The starting design is a 64-residue minibinder directed at a Rieske (2Fe-2S) protein from Frankiaceae, and it has no well-defined position on that target. All structures and outcomes described here are computed, with each verdict resting on a predicted interface and none on a laboratory measurement.

Target sequence: MRAETTGAGPGSGARAGAGTASGARRTGAVHRLGPVAEIPVGEARAYAVDGQQIAVFRLRGGGLRAVDAVCPHAGGPLADGQSDDAVVICPLHAHVFDLSTGESASGAEPLGCYPVGLAADGTLEVTV

Starting design, which serves as the first baseline: PPYLERFFSPEQREELREAFKELLREEIRKYGGNFSDEELDRIFYEDGDYYIRYYPDRFRHIIR

Predicted structure:
Amino acid sequence: MRAETTGAGPGSGARAGAGTASGARRTGAVHRLGPVAEIPVGEARAYAVDGQQIAVFRLRGGGLRAVDAVCPHAGGPLADGQSDDAVVICPLHAHVFDLSTGESASGAEPLGCYPVGLAADGTLEVTV
Amino acid sequence: PPYLERFFSPEQREELREAFKELLREEIRKYGGNFSDEELDRIFYEDGDYYIRYYPDRFRHIIR
Repeated sequence: MRAETTGAGPGSGARAGAGTASGARRTGAVHRLGPVAEIPVGEARAYAVDGQQIAVFRLRGGGLRAVDAVCPHAGGPLADGQSDDAVVICPLHAHVFDLSTGESASGAEPLGCYPVGLAADGTLEVTV
Repeated sequence: PPYLERFFSPEQREELREAFKELLREEIRKYGGNFSDEELDRIFYEDGDYYIRYYPDRFRHIIR
């Protein structure tokens, strides 16, 4: 069952929302993480979100990706991995993960992927 | 890297480096990624020893 999203600003009416999160893993509320400016373009940062770690990648071509920060193979820190706009390489054992789908050609379990975007003030928002 | 230096000649290590980089390049391109030769060399330097040790079948023509 789809859930309605919540908006950042004050609303009039019964419910306010900034947009609709979609995808197979939509399970929770929107979380505000901090300014996107804290992530250099082409890099990533890990965030603690409601008891789990999420890595947010700021893409060179524009846009954002949010995935599990902990590699499922041996716990490698994916925010520290080499990446481009399409993939990240786990820094412990070189497993390649698709940032859009979480899939890995090397047989590791897939990463969770999460809706991510920006509030009007430039704050990262992730849905977990 | 201890495993590679310990068990392979300089010639074999160069062959393993090239093979590792090509395999990784192919996997990256499968998902639309593209890494420079320099980036692939860095990954080999950091992770190639463990990768080849744990997945030797992908390099059987070199390491037998």

## Trial 1: Y54E

Y54E, in the binder's third helix, is predicted to strengthen binding greatly. The binder now adopts a defined pose, although Glu54 only grazes the target's His73, too little contact to explain the gain. This variant becomes the baseline.

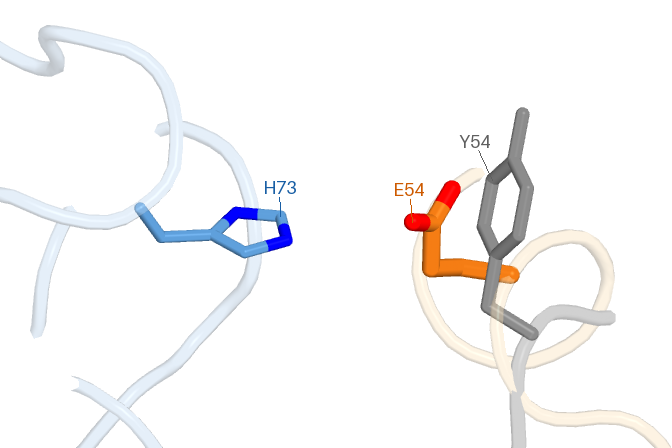
Y54E beside target His73, with the old side chain in gray, the new one in orange and the target in blue. In every panel, a dashed line is a polar contact in that particular model; the text counts only contacts that most of the models share.

## Trial 2: I28L

With I28L, in the second helix, predicted binding is much weaker. Ile28 rests on a hydrophobic patch formed by the target's strand residues Val87, Ile89 and Val96, whereas the leucine variant cannot be placed reliably. The two side chains match in size, so the patch probably depends on the branching of isoleucine, which is retained.

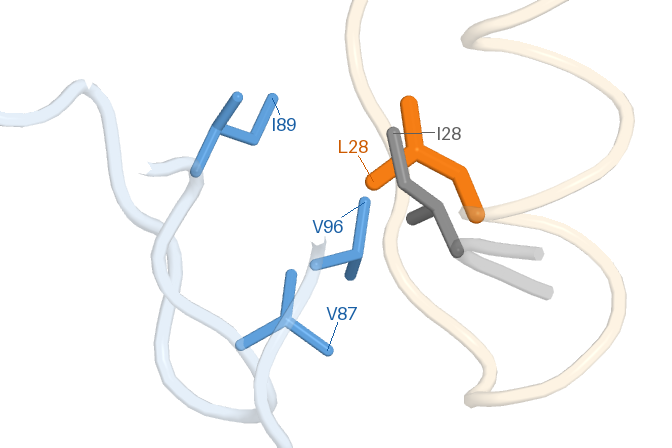
I28L with target Val87, Ile89 and Val96.

## Trial 3: E27I

E27I makes a much poorer predicted binder and is discarded. Glu27, also in the second helix, lies against the target's Val96 and Ser106, and the defined pose disappears with isoleucine. This partly polar spot may suit a flexible, charged side chain better than a branched hydrocarbon.

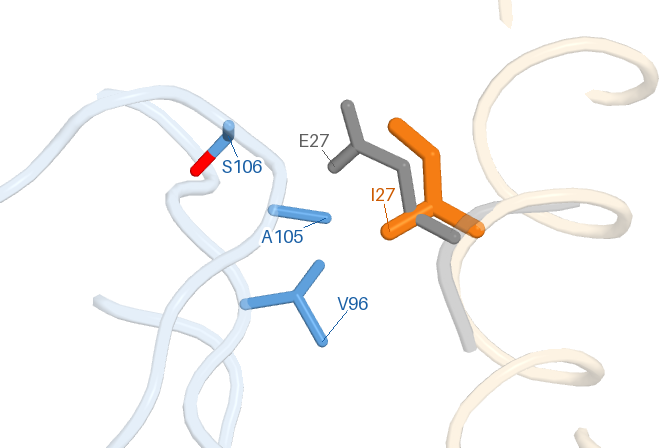
E27I with target Val96, Ala105 and Ser106.

## Trial 4: E27Q+F35G+E39A

The modelled interaction gets far weaker with E27Q+F35G+E39A. In the baseline, Glu27 meets target Val96 and Ser106, the loop residue Phe35 covers target Gln82, Ser83, Asp84, Val87 and Ile89, and Glu39 in the third helix touches target Gln82. The variant has no settled pose and is dropped. Losing the aromatic ring is a plausible cause, but the three effects cannot be separated.

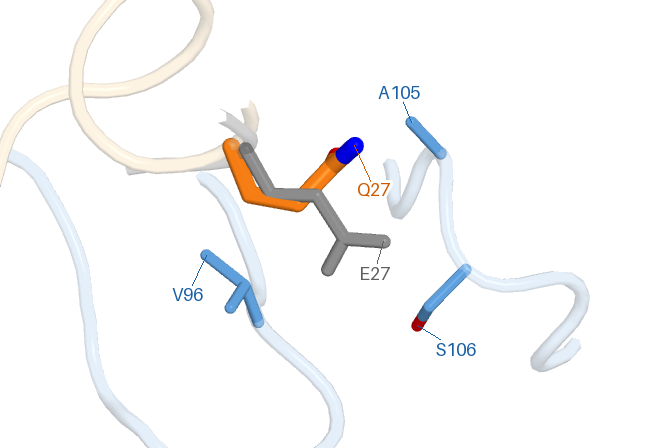
E27Q, superposed on the baseline pose, with target Val96, Ala105 and Ser106.

## Trial 5: E54L

E54L is computed to be strongly unfavorable, so Glu54 stays. Its glancing contact with target His73 gives way to an uncertain placement of the whole binder. Both leucine and tyrosine fare much worse than glutamate, suggesting a preference for charge that the sparse contacts do not explain.

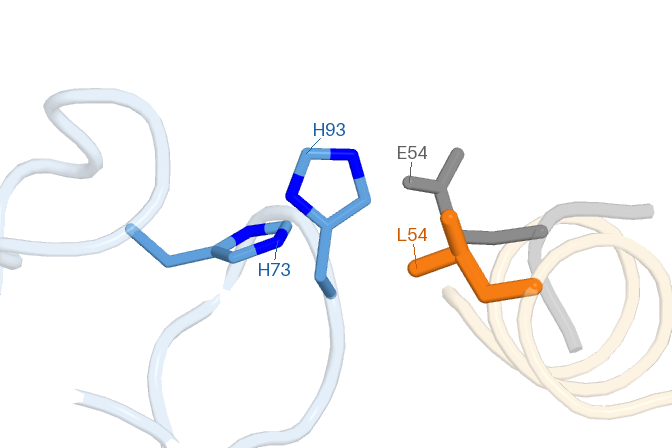
E54L with target His73 and His93.

## Trial 6: E27L+G33V+N34D

E27L+G33V+N34D is predicted to weaken binding sharply and is not kept. Alongside Glu27 and its contacts with target Val96 and Ser106, it alters two binder loop residues: Gly33, which brushes target Asp84 and Ala86, and Asn34, whose backbone hydrogen bonds to that same aspartate. No reliable pose remains. Removing Glu27 again, or restricting the loop by replacing glycine, could be responsible.

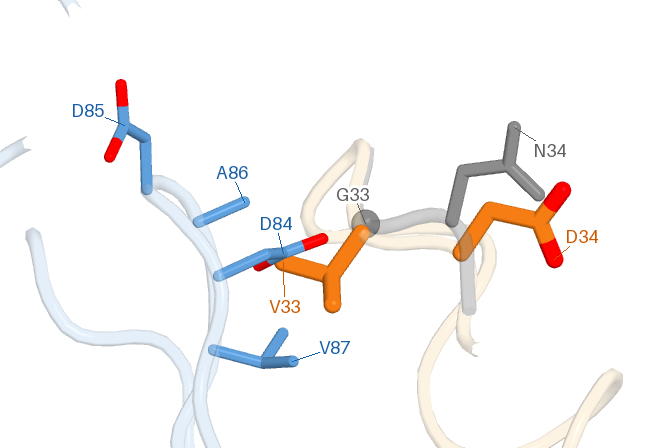
G33V+N34D, superposed on the baseline pose, with target Asp84, Asp85, Ala86 and Val87.

## Trial 7: R58I

Predicted binding is weaker with R58I, in the fourth helix. Arg58 just reaches the target's Ser106, while isoleucine makes no consistent contact. A long polar side chain may be better suited to this edge of the interface, and arginine remains.

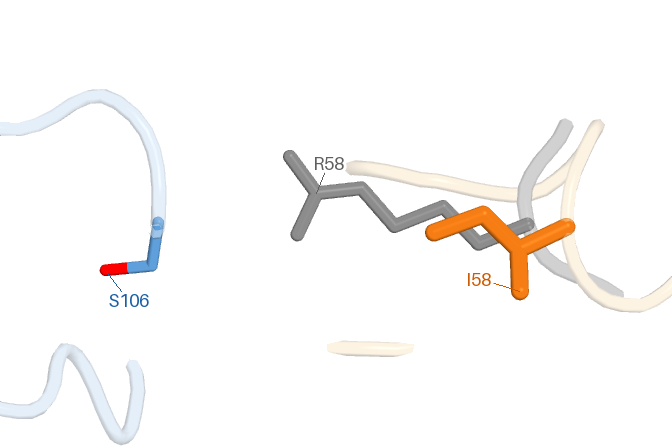
R58I with target Ser106.

## Trial 8: F35Y

F35Y yields a far poorer predicted binder and is set aside. Phe35 spans the target's Gln82 to Asp84 loop segment as well as its Val87 and Ile89, but the tyrosine variant finds no dependable position. The added hydroxyl may be hard to accommodate in this partly hydrophobic site.

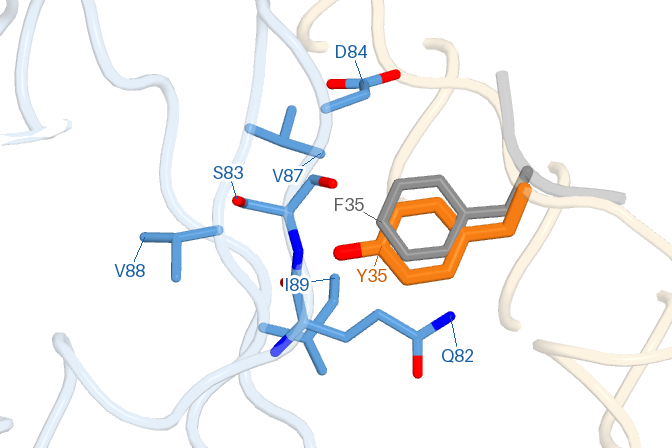
F35Y, superposed on the baseline pose, with target Gln82 to Asp84 and Val87 to Ile89.

## Trial 9: Y31E

With Y31E, the modelled interaction gets much weaker, and the baseline stands. From the second helix, Tyr31 lies across target Val87, Asp98, Glu103, Ser104 and Ala105, and hydrogen bonds to the backbone of that alanine. Glutamate leaves the pose undefined, probably because it removes a broad ring and brings negative charge near two acidic target residues.

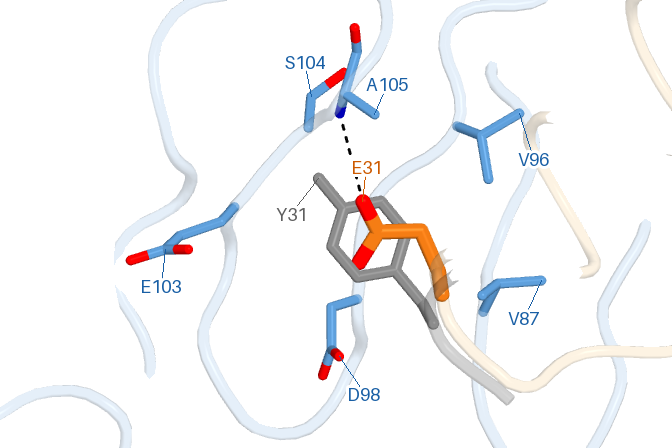
Y31E with target Val87, Val96, Asp98 and Glu103 to Ala105.

## Trial 10: G32I+I43E+D47T

G32I+I43E+D47T is computed to be highly unfavorable and is discarded. In the baseline, loop residue Gly32 skims target Ala86. In the third helix, Ile43 presses against target Gln82 and Ile89, and Asp47 lightly touches target Cys90, Pro91, Leu92 and Ala94. The variant lacks a clear pose. A charge beside the target's Ile89 could be costly, although that substitution is not tested alone.

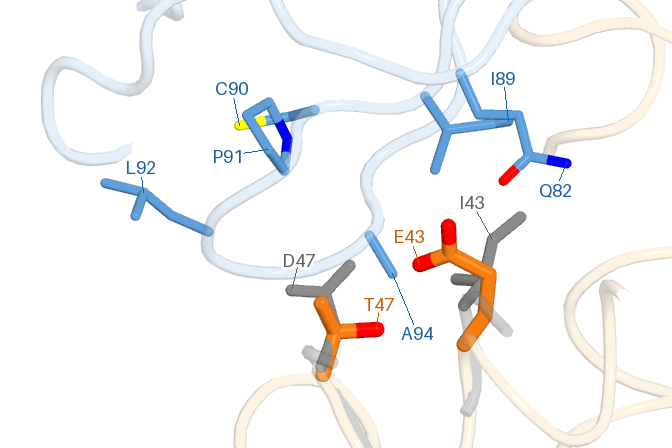
I43E+D47T, superposed on the baseline pose, with target Gln82, Ile89 to Leu92 and Ala94.

## Trial 11: I43Y

I43Y is predicted to weaken binding greatly. Isoleucine fits against target Gln82 and Ile89, whereas tyrosine leaves the binder without a reliable placement. The space probably cannot take so large a side chain, and the baseline is unchanged.

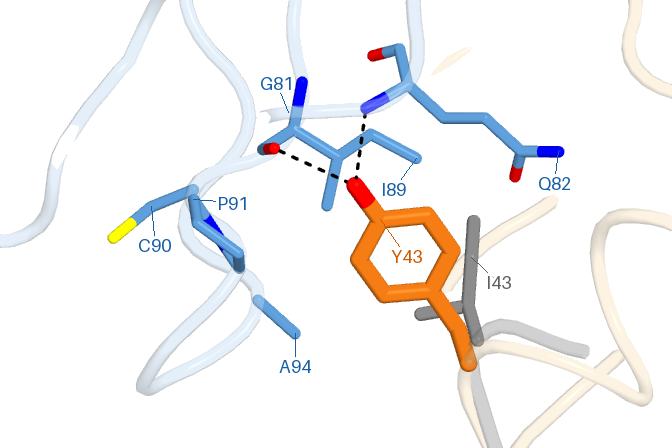
I43Y with target Gly81, Gln82, Ile89 to Pro91 and Ala94.

## Trial 12: Y31F

Predicted binding is much stronger with Y31F, which joins Y54E in the baseline. Phe31 gives up the hydrogen bond to target Ala105 but keeps all of tyrosine's packing partners and adds target Val96 and Phe97. Elsewhere, binder Lys30 gains a salt bridge with target Glu103, and binder Arg42 a hydrogen bond to target Gln82. Without its hydroxyl, the ring may settle more fully onto the strands.

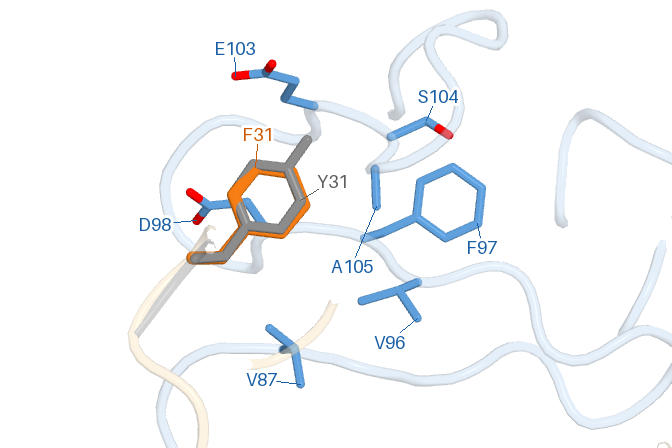
Y31F with target Val87, Val96 to Asp98 and Glu103 to Ala105.

## Trial 13: R42K+I43V+D47A

R42K+I43V+D47A, all in the third helix, gives a better predicted binder and is carried forward. Lys42 leans on target Gln82 without arginine's hydrogen bond, and Val43 keeps the contacts with target Gln82 and Ile89. Ala47 meets target His93 and Ala94, where aspartate met only the latter. The salt bridge from binder Lys30 to target Glu103 is lost. Smaller side chains may let the helix sit more closely, but no single substitution can be credited.

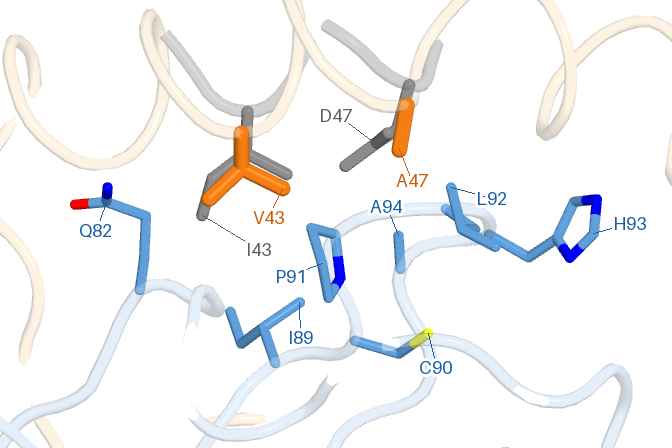
I43V+D47A with target Gln82 and Ile89 to Ala94.

## Trial 14: F31N+F35S+K42S

The modelled interaction gets far weaker with F31N+F35S+K42S, which is not adopted. Small polar residues replace the two binder rings that share target Val87, along with the lysine resting on target Gln82, and the pose becomes uncertain. Lost aromatic packing is the likeliest explanation, though the individual contributions are unresolved.

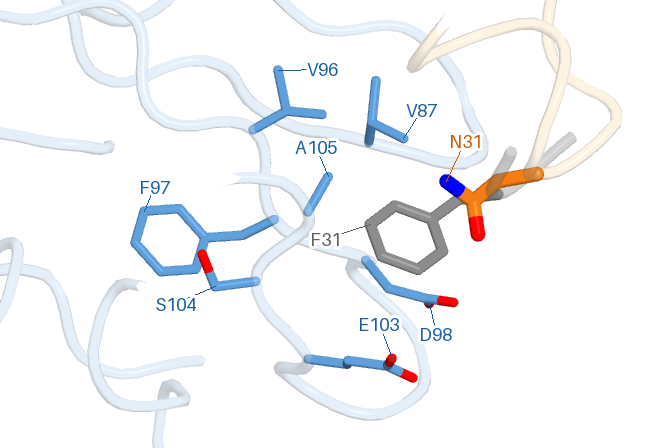
F31N, superposed on the baseline pose, with target Val87, Val96 to Asp98 and Glu103 to Ala105.

## Trial 15: F35Y

On the current baseline, F35Y is again computed to be strongly unfavorable. This time the pose is defined: Tyr35 keeps phenylalanine's packing partners and hydrogen bonds to the backbone of target Gln82 and Ser83. Binder Tyr55 gains contact with target His95, while binder Lys42 loses target Gln82. The contacts alone do not explain so large a drop, but the new bonds may not repay the cost of burying a hydroxyl. Phe35 stays.

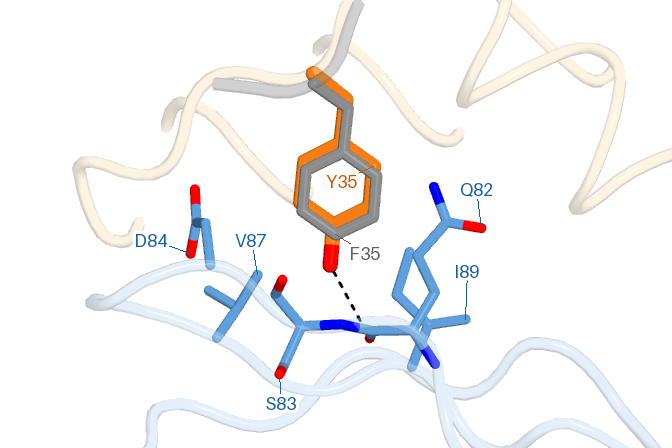
F35Y with target Gln82, Ser83, Asp84, Val87 and Ile89.

## Trial 16: N34D

N34D leaves predicted binding essentially unchanged and is not carried forward. Both residues hydrogen bond to target Asp84 through the binder's backbone, which probably explains the tolerance. It also suggests that the loss in trial 6 owes more to E27L, G33V or both.

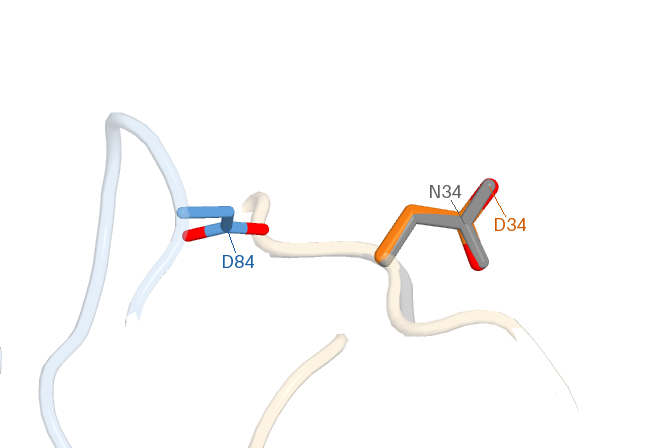
N34D with target Asp84.

## The resulting design

The best design is that of trial 13, Y31F+R42K+I43V+D47A+Y54E. Its interface is confidently modelled, and its predicted binding is far stronger than that of the starting design.

Final sequence: PPYLERFFSPEQREELREAFKELLREEIRKFGGNFSDEELDKVFYEAGDYYIREYPDRFRHIIR

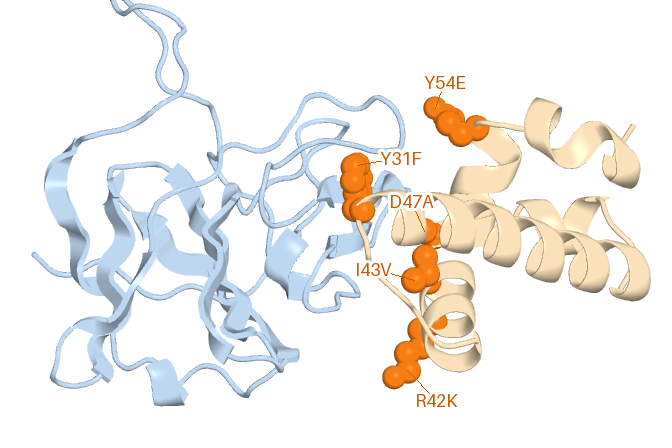
The final complex, with the target in pale blue, the binder in pale orange and side chains that differ from the start as orange spheres.

The predictions favor a binder that covers the target's Val87, Ile89 and Val96 with closely fitting nonpolar side chains. Binder Ile28, Phe31 and Phe35 form this core, flanked by Leu24 and a compact aliphatic residue at position 43. Binder Phe20, Ala47, Tyr50 and Tyr51 extend the interface over target His93 and Ala94. Binder Lys42 meets target Gln82, and the backbone of position 34, as asparagine or aspartate, bonds to target Asp84.

At the margins, the predictions favor glutamate at binder positions 27 and 54 and arginine at 58 over the hydrophobic alternatives tried. In and around the core, they argue against leucine at 28, tyrosine at 31, 35 or 43, and glutamate at 31. Nonpolar fit appears to matter more on this surface than additional hydrogen bonds.